Reading the interface between a nanobody and an HTH cro/C1-type protein

The surface this nanobody covers combines helical faces, short strands and the loop at the start of the target chain. The target is an HTH cro/C1-type domain-containing protein from Bacillota, possibly just one domain of it. All structures here are computed, so read every effect on binding as a prediction rather than a measurement.

Target sequence: MKPASSYIRLNLSNFLRLQGDMTEVEMARTLNVSRTQLWRIKRKNSAVGQEFIMKFKNAFPDEPFEDYFFVESVMLNQHHACVKHIS

Starting nanobody, 121 residues: QVQLQESGGGLVQPGGSLRLSCAASGRFSGIYLASWFRQAPGKEREFVATALWGGGNTFYADSVQGRFTVSRDNAKNTVYLQMNSLKPEDTAVYYCAIFVRLESGLFAFYWGQGTQVTVSS

Modelled complex:
Amino acid sequence: MKPASSYIRLNLSNFLRLQGDMTEVEMARTLNVSRTQLWRIKRKNSAVGQEFIMKFKNAFPDEPFEDYFFVESVMLNQHHACVKHIS
Amino acid sequence: QVQLQESGGGLVQPGGSLRLSCAASGRFSGIYLASWFRQAPGKEREFVATALWGGGNTFYADSVQGRFTVSRDNAKNTVYLQMNSLKPEDTAVYYCAIFVRLESGLFAFYWGQGTQVTVSS
């Protein structure tokens, strides 16, 4: 399932808000991921794959999917009305 | 469990069109995303297109941008891939993958069995 991971991004701001006061160890345990994987996910240029998407939703089933996951082009479209120097 | 039924493949001439369908059935309460992948003989499986269910947003591989369109019918739990201006390099088995919430409450990805698309003069 390699290609799915390269185009889905995590909304980092919402993810960090969800983590709140949880430590890195607590968040990694909650998601059932390694601390190294958690670190990679929190880098702004990291894409997420099907495994992380599944683990996230199973850890936080009531969090709306669309608040946390988006395709790269969605963020660019939201900015196009005002931006003239991004390219 | 969840079953995916792909259909709509076949033989078509270069420049032609096909519409693939992927219908989901079984024990699930919601679909969250659907993607199309393809695998040509001797090559690795590659991403083609994805649709996010909640937002209606789509994303395409560069090789198909402008020629392929993914869409969905929420009432039928079906995702479609409209393929226009087909080229011989589009020849592959096409697979759909769907992310669902099962009736148990757990989330999982499911894959279809694939449908053959052959573009040949």

Numbering is sequential along each chain, with no antibody scheme. Edits are always in the binder. Each variant is built on and compared with the reference, the best design so far, which is initially the starting nanobody.

The first variant is L33->R/L106->Y. L33 in CDR1 only grazes target F65, and L106 in CDR3 grazes target N58. How would you characterise the binding outcome?

Result: Predicted binding is greatly impaired, and the variant has no reliable placement on the target. A charge beside the nonpolar F65 ring may be costly, though the tyrosine could also be responsible.

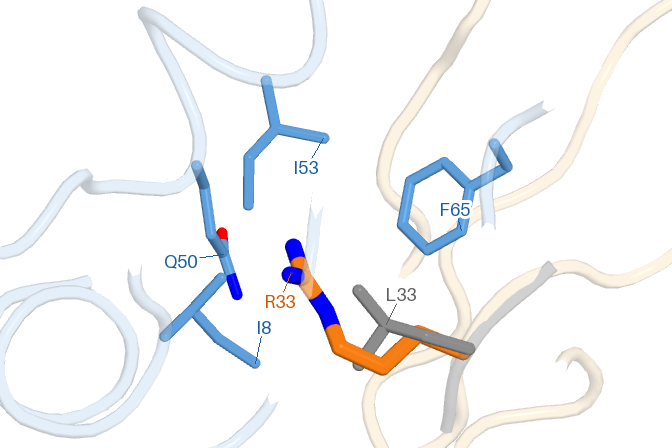
L33->R overlaid on the reference pose near target I8, Q50, I53 and F65, with the old side chain gray, the new one orange and target residues blue. Only one of the repeated predictions is pictured each time, with dashes for its possible hydrogen bonds; a bond that most other predictions lack is treated as absent in the text.

Next comes F109->T. This CDR3 phenylalanine rests against target Q50 and I53, on a helix. Does the edit compromise recognition?

Result: Yes, predicted recognition is severely compromised. No convincing complex forms in the model. Threonine is small and partly polar, and probably cannot cover the helical surface as the ring does.

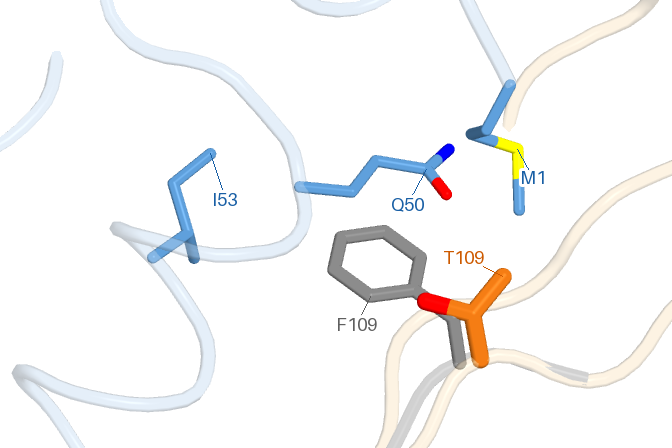
F109->T overlaid on the reference pose near target M1, Q50 and I53.

In W53->L/N57->G/R101->Q, the binder's W53 has no lasting contact, its N57 brushes target V71 and its R101 brushes target P61. Is the combination deleterious to binding?

Result: Yes, it is predicted to be deleterious, and the docking becomes uncertain. Such faint contacts do not explain the loss.

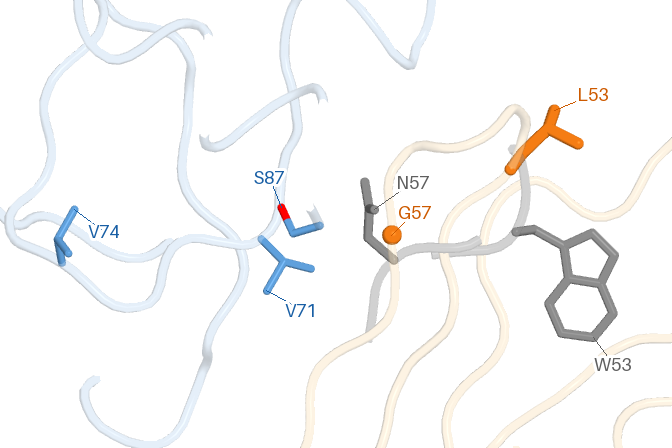
N57->G and W53->L with target V71, V74 and S87.

Consider T50->V/F59->Y/F109->Q. In CDR2, T50 lies against target Y7, and F59 against target Y7 and V71. F109 covers target Q50 and I53. What happens to binding?

Result: Modelled binding is much weaker, with no dependable pose. Losing the F109 ring again may be enough, so the two milder CDR2 edits cannot be judged.

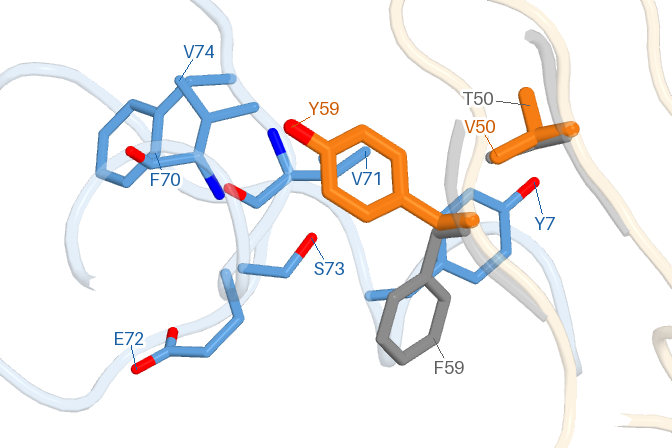
F59->Y and T50->V overlaid on the reference pose near target Y7, F70 and V71.

F107->Y/F109->L alters two CDR3 rings. F107 sits on target K57, N58 and P61 and makes a backbone hydrogen bond to N58, while F109 meets target Q50 and I53. Does recognition suffer?

Result: Yes, it is predicted to suffer badly, and the binder finds no settled position. Leucine keeps the nonpolar character but loses the flat face, and tyrosine adds a hydroxyl that needs room and a partner. Either could be responsible.

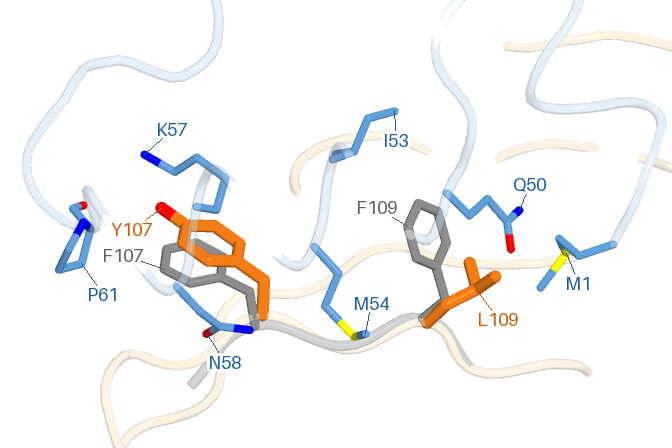
F107->Y and F109->L overlaid on the reference pose near target Q50, I53, K57, N58 and P61.

N57->I/L106->Y/F109->N changes the binder's light contacts with target V71 and N58, along with the ring on target Q50 and I53. Is it harmful to binding?

Result: Yes, the prediction is that it is very harmful. The arrangement of the two chains is unresolved. A short polar amide seems a poor cover for target I53, although the other edits may contribute.

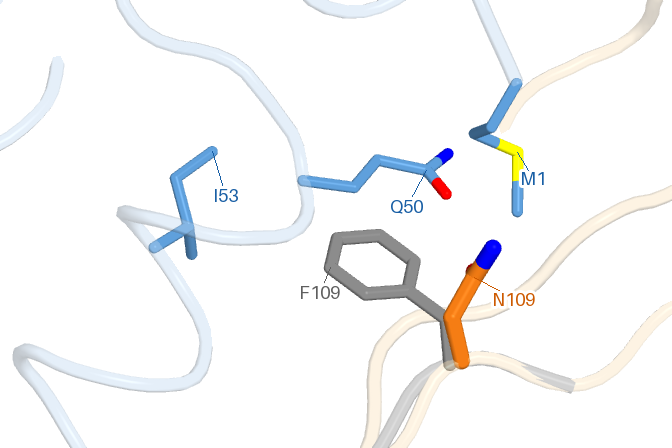
F109->N overlaid on the reference pose near target M1, Q50 and I53.

T58->P changes a CDR2 residue that only skims target V71 and S73. How would you describe its effect on binding?

Result: Computed binding is greatly impaired, and no trustworthy pose emerges. Proline restricts the backbone and removes its amide hydrogen, so it may distort the segment that carries binder F59.

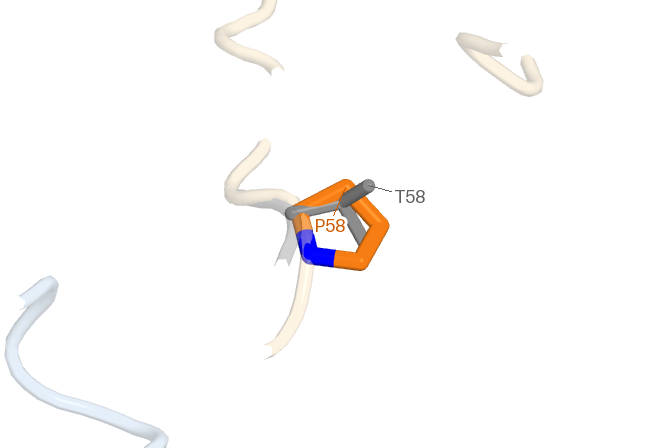
T58->P overlaid on the reference pose, with no target residue close enough to be drawn.

With L33->S/F109->E, the binder changes its slight contact with target F65 and its firmer one with target Q50 and I53. Is recognition compromised?

Result: Yes, heavily so in the prediction, which cannot place the binder with confidence. Both edits put polar groups near nonpolar target side chains, and burying a glutamate beside I53 could be especially costly.

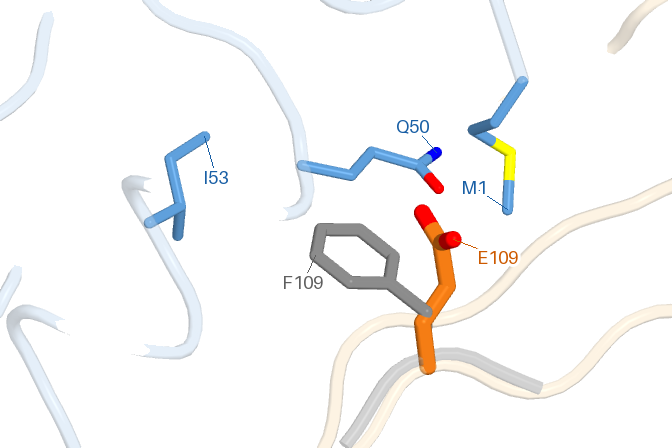
F109->E overlaid on the reference pose near target M1, Q50 and I53.

L52->N replaces a CDR2 leucine that leans on target F70 and V71. Is the edit deleterious?

Result: Yes, predicted binding declines, and the binding mode is in doubt. Asparagine is close to leucine in size, which suggests that this spot needs a nonpolar surface.

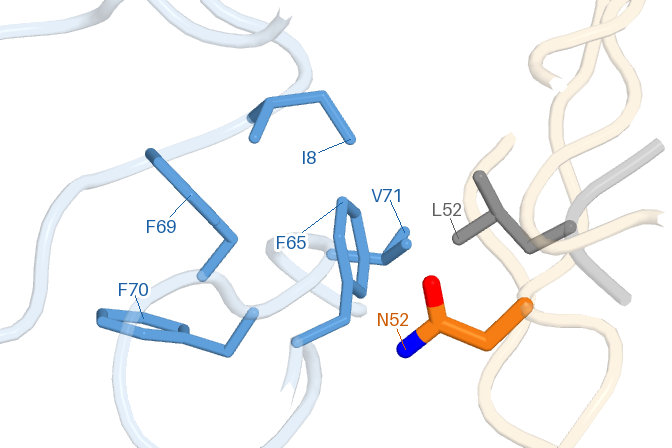
L52->N with target I8, F65, F69, F70 and V71.

Now take L33->M/T50->I/G55->T. L33 grazes target F65, T50 lies against target Y7, and G55 in CDR2 makes no steady contact. How would you characterise the outcome?

Result: Predicted binding improves, and this variant becomes the reference. M33 now presses on target F65, and I50 meets target V71. T55 rests against target E66 and hydrogen bonds to it, including through the backbone. Binder L52 moves from target F70 and V71 to E66, while binder Y32 loses its contact with F65. Closer nonpolar packing and the new polar anchor plausibly both help, but no edit can be credited alone.

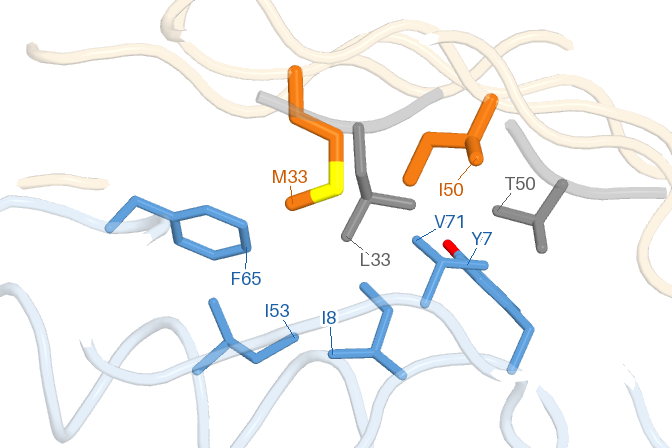
L33->M and T50->I with target Y7, I8, I53, F65 and V71.

F59->L/F107->L exchanges two rings for leucines. F59 covers target V71, while F107 lies on target K57 and P61 and bonds through the backbone to N58. Does this compromise recognition?

Result: Yes, modelled recognition drops sharply, leaving no credible pose. Leucine's smaller surface may fill one or both sites poorly.

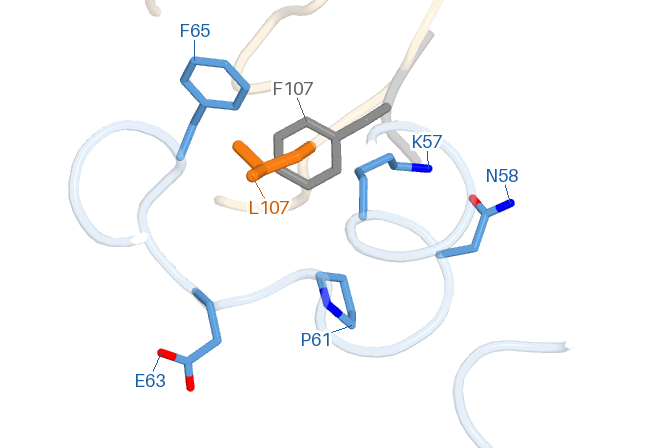
F107->L with target K57, N58, P61, E63 and F65.

In T55->S/V100->A, T55 both touches and hydrogen bonds to target E66, whereas V100 in CDR3 has no regular target contact. Is the pair deleterious to binding?

Result: No, it is predicted to be advantageous, and both edits enter the reference. S55 keeps the hydrogen bonds to target E66 without the packing, and A100 makes no steady contact. Binder L52 regains target V71, F59 reaches target S73, and F99 picks up target F65. The hydroxyl seems to matter more than threonine's methyl group, and either smaller residue may let the loops settle closer.

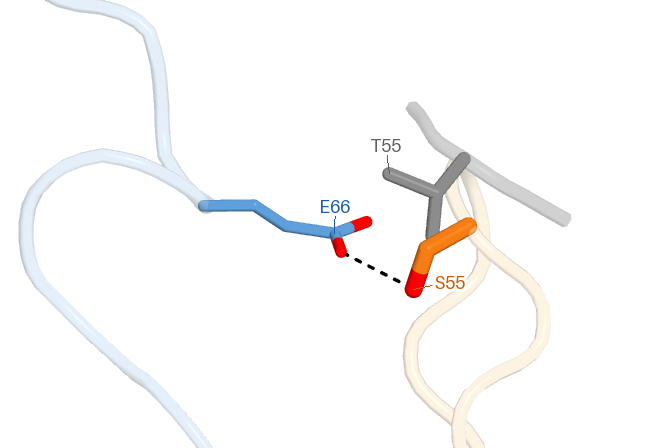
T55->S with target E66.

The next variant is L52->Y/S55->H/F107->Y. L52 touches target E66 and V71, S55 hydrogen bonds to E66, and F107 spans target K57, N58 and P61. What is the effect on binding?

Result: A large loss is predicted, and the model offers no firm pose. All three side chains grow, so crowding is plausible, and histidine may not reproduce serine's bonds to target E66.

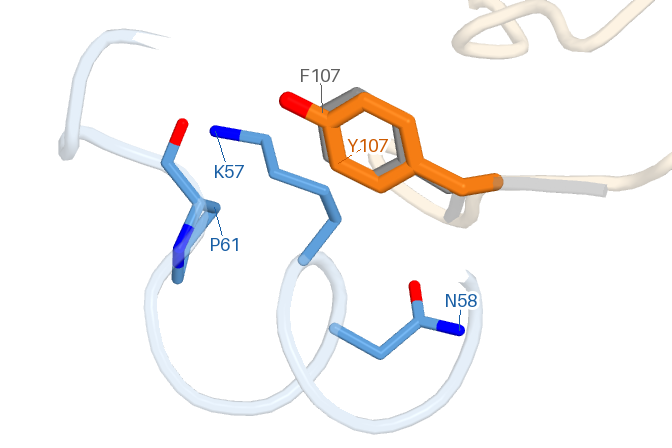
F107->Y overlaid on the reference pose near target K57, N58 and P61.

M33->E changes a methionine that nestles against target I8 and F65. Does recognition suffer?

Result: Yes, it suffers greatly in the prediction, with no stable placement. Glutamate has a similar reach, but probably pays to shed water between two nonpolar residues that cannot offset its charge. The earlier variants with arginine or serine here fit that reading, though they carried other edits.

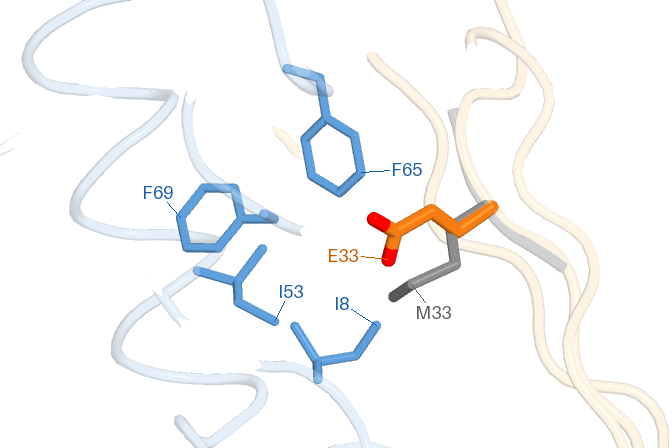
M33->E overlaid on the reference pose near target I8, I53, F65 and F69.

Consider L52->P/N57->D/F99->L. Binder L52 contacts target E66 and V71, and binder N57 contacts target V74. F99 in CDR3 sits among target I53, M54, K57 and F65. Is this harmful to binding?

Result: Yes, it is predicted to be very harmful, and the binder shifts. P52 only skims target F65, D57 has no steady partner, and L99 retains just target M54 and K57. Binder Y32 gains target K57, F37 gains target Q50, and F47 trades target Y7 for S6. Binder M33 leaves target I8, and G54 loses its backbone bond to target E66. A proline may reshape CDR2 while the smaller L99 underfills its site.

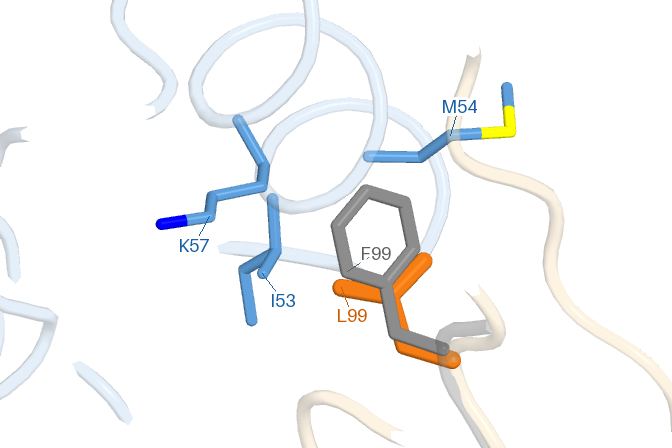
F99->L with target I53, M54 and K57, the old binder laid onto the new pose.

G54->L/F109->I edits a CDR2 glycine with a backbone hydrogen bond to target E66, and the ring on target Q50 and I53. How would you characterise the outcome?

Result: Predicted binding is greatly impaired, and the complex is poorly defined. Leucine may disturb a backbone shape that glycine allows, and branched isoleucine may be a poor substitute for a flat ring.

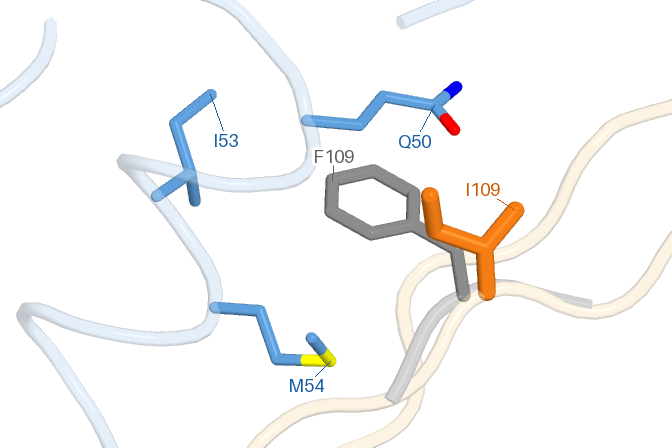
F109->I overlaid on the reference pose near target Q50, I53 and M54.

In Y32->I/F109->S, the CDR1 tyrosine is back against target F65 in the current reference, and F109 still covers target Q50 and I53. Is recognition compromised?

Result: Yes, computed recognition is far poorer, with no well-supported pose. Serine probably leaves the helix uncovered, which obscures any effect of the isoleucine.

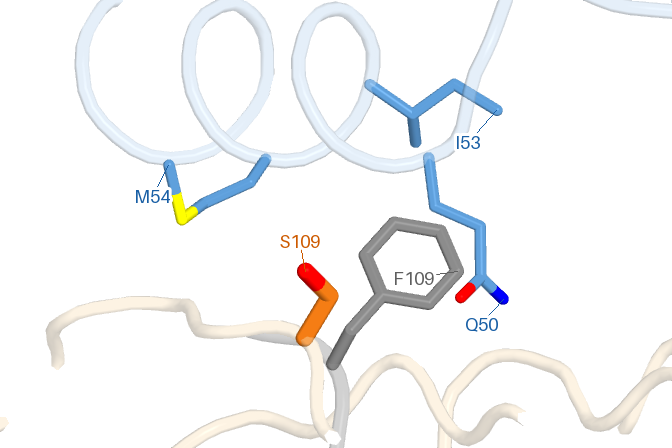
F109->S with target Q50, I53 and M54.

F109->H puts a different aromatic ring where phenylalanine meets target Q50 and I53. Is it deleterious?

Result: Yes, it is predicted to be strongly deleterious, and the binder's position is uncertain. Histidine is flat but smaller and more polar. Together with the other replacements here, this suggests a need for size, flatness and nonpolar character at once.

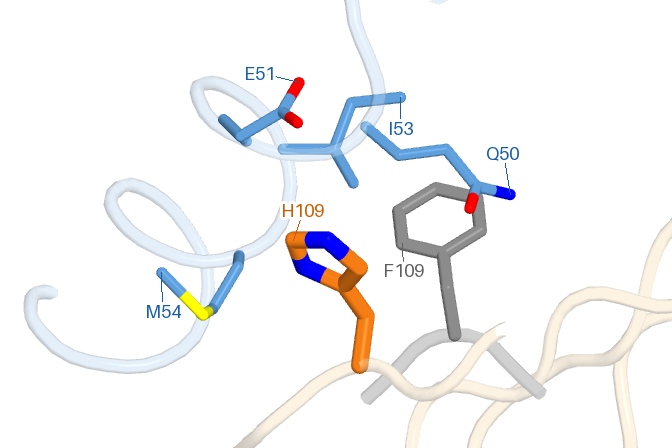
F109->H with target Q50, E51, I53 and M54.

Y32->L replaces the CDR1 tyrosine that rests on target F65. How would you describe the binding outcome?

Result: Predicted binding improves, and the variant becomes the reference. L32 still sits against target F65, while binder L52 releases target V71 and F59 releases target S73. A compact nonpolar side chain may fit beside F65 more easily, but the contacts alone do not explain the gain.

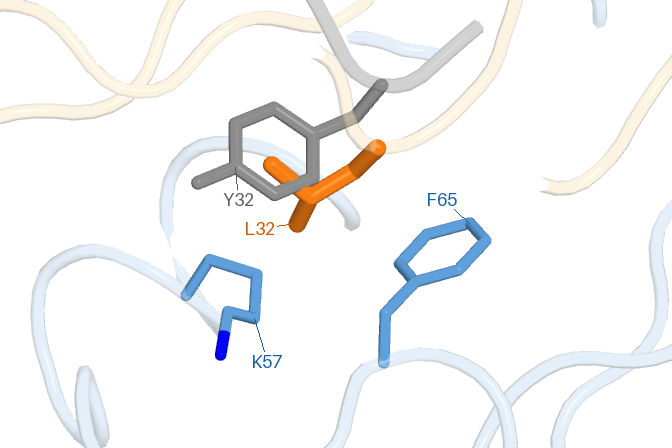
Y32->L with target K57 and F65.

This last reference is the best design overall, carrying Y32->L/L33->M/T50->I/G55->S/V100->A. It is predicted to bind much better than the starting nanobody, although its modelled interface is only moderately confident.

Final sequence: QVQLQESGGGLVQPGGSLRLSCAASGRFSGILMASWFRQAPGKEREFVAIALWGSGNTFYADSVQGRFTVSRDNAKNTVYLQMNSLKPEDTAVYYCAIFARLESGLFAFYWGQGTQVTVSS

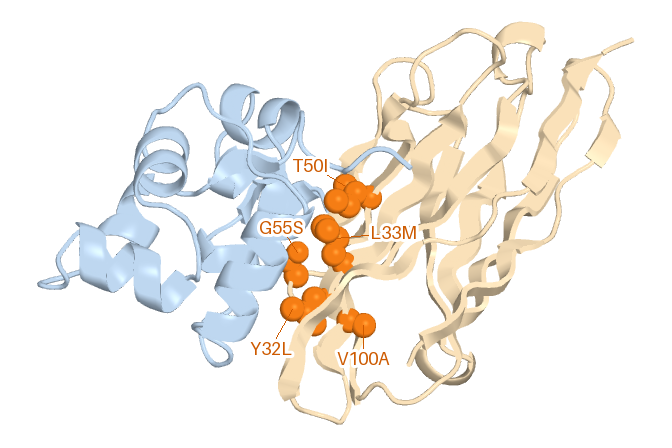
The whole final complex, with the target pale blue, the binder pale orange and side chains that differ from the start as orange spheres.

What, then, does this target want? The predictions favor three CDR3 phenylalanines along its helical surface: F99 on target I53, M54, K57 and F65, F107 on target K57, N58 and P61, and F109 on target Q50 and I53. The evidence is firmest for F109, since the other two are only changed alongside further edits.

They also favor nonpolar side chains at binder 32 and 33, leucine and methionine, against target F65 and I8, with binder I50 and F59 covering target V71. At target E66, the favored arrangement has binder L52 packing alongside, G54 bonding through the backbone and a small hydroxyl side chain at 55. The binder's framework, untested by edits, completes the modelled interface: F37 and F47 lie on target Y7, E44 forms a salt bridge with target K2, R45 touches target M1, and W111 packs against and hydrogen bonds to target Q50.

The predictions argue against smaller or more polar replacements for binder F109, a charge at 33, a polar amide at 52 and a proline at 58, where even a residue that scarcely meets the target appears to matter.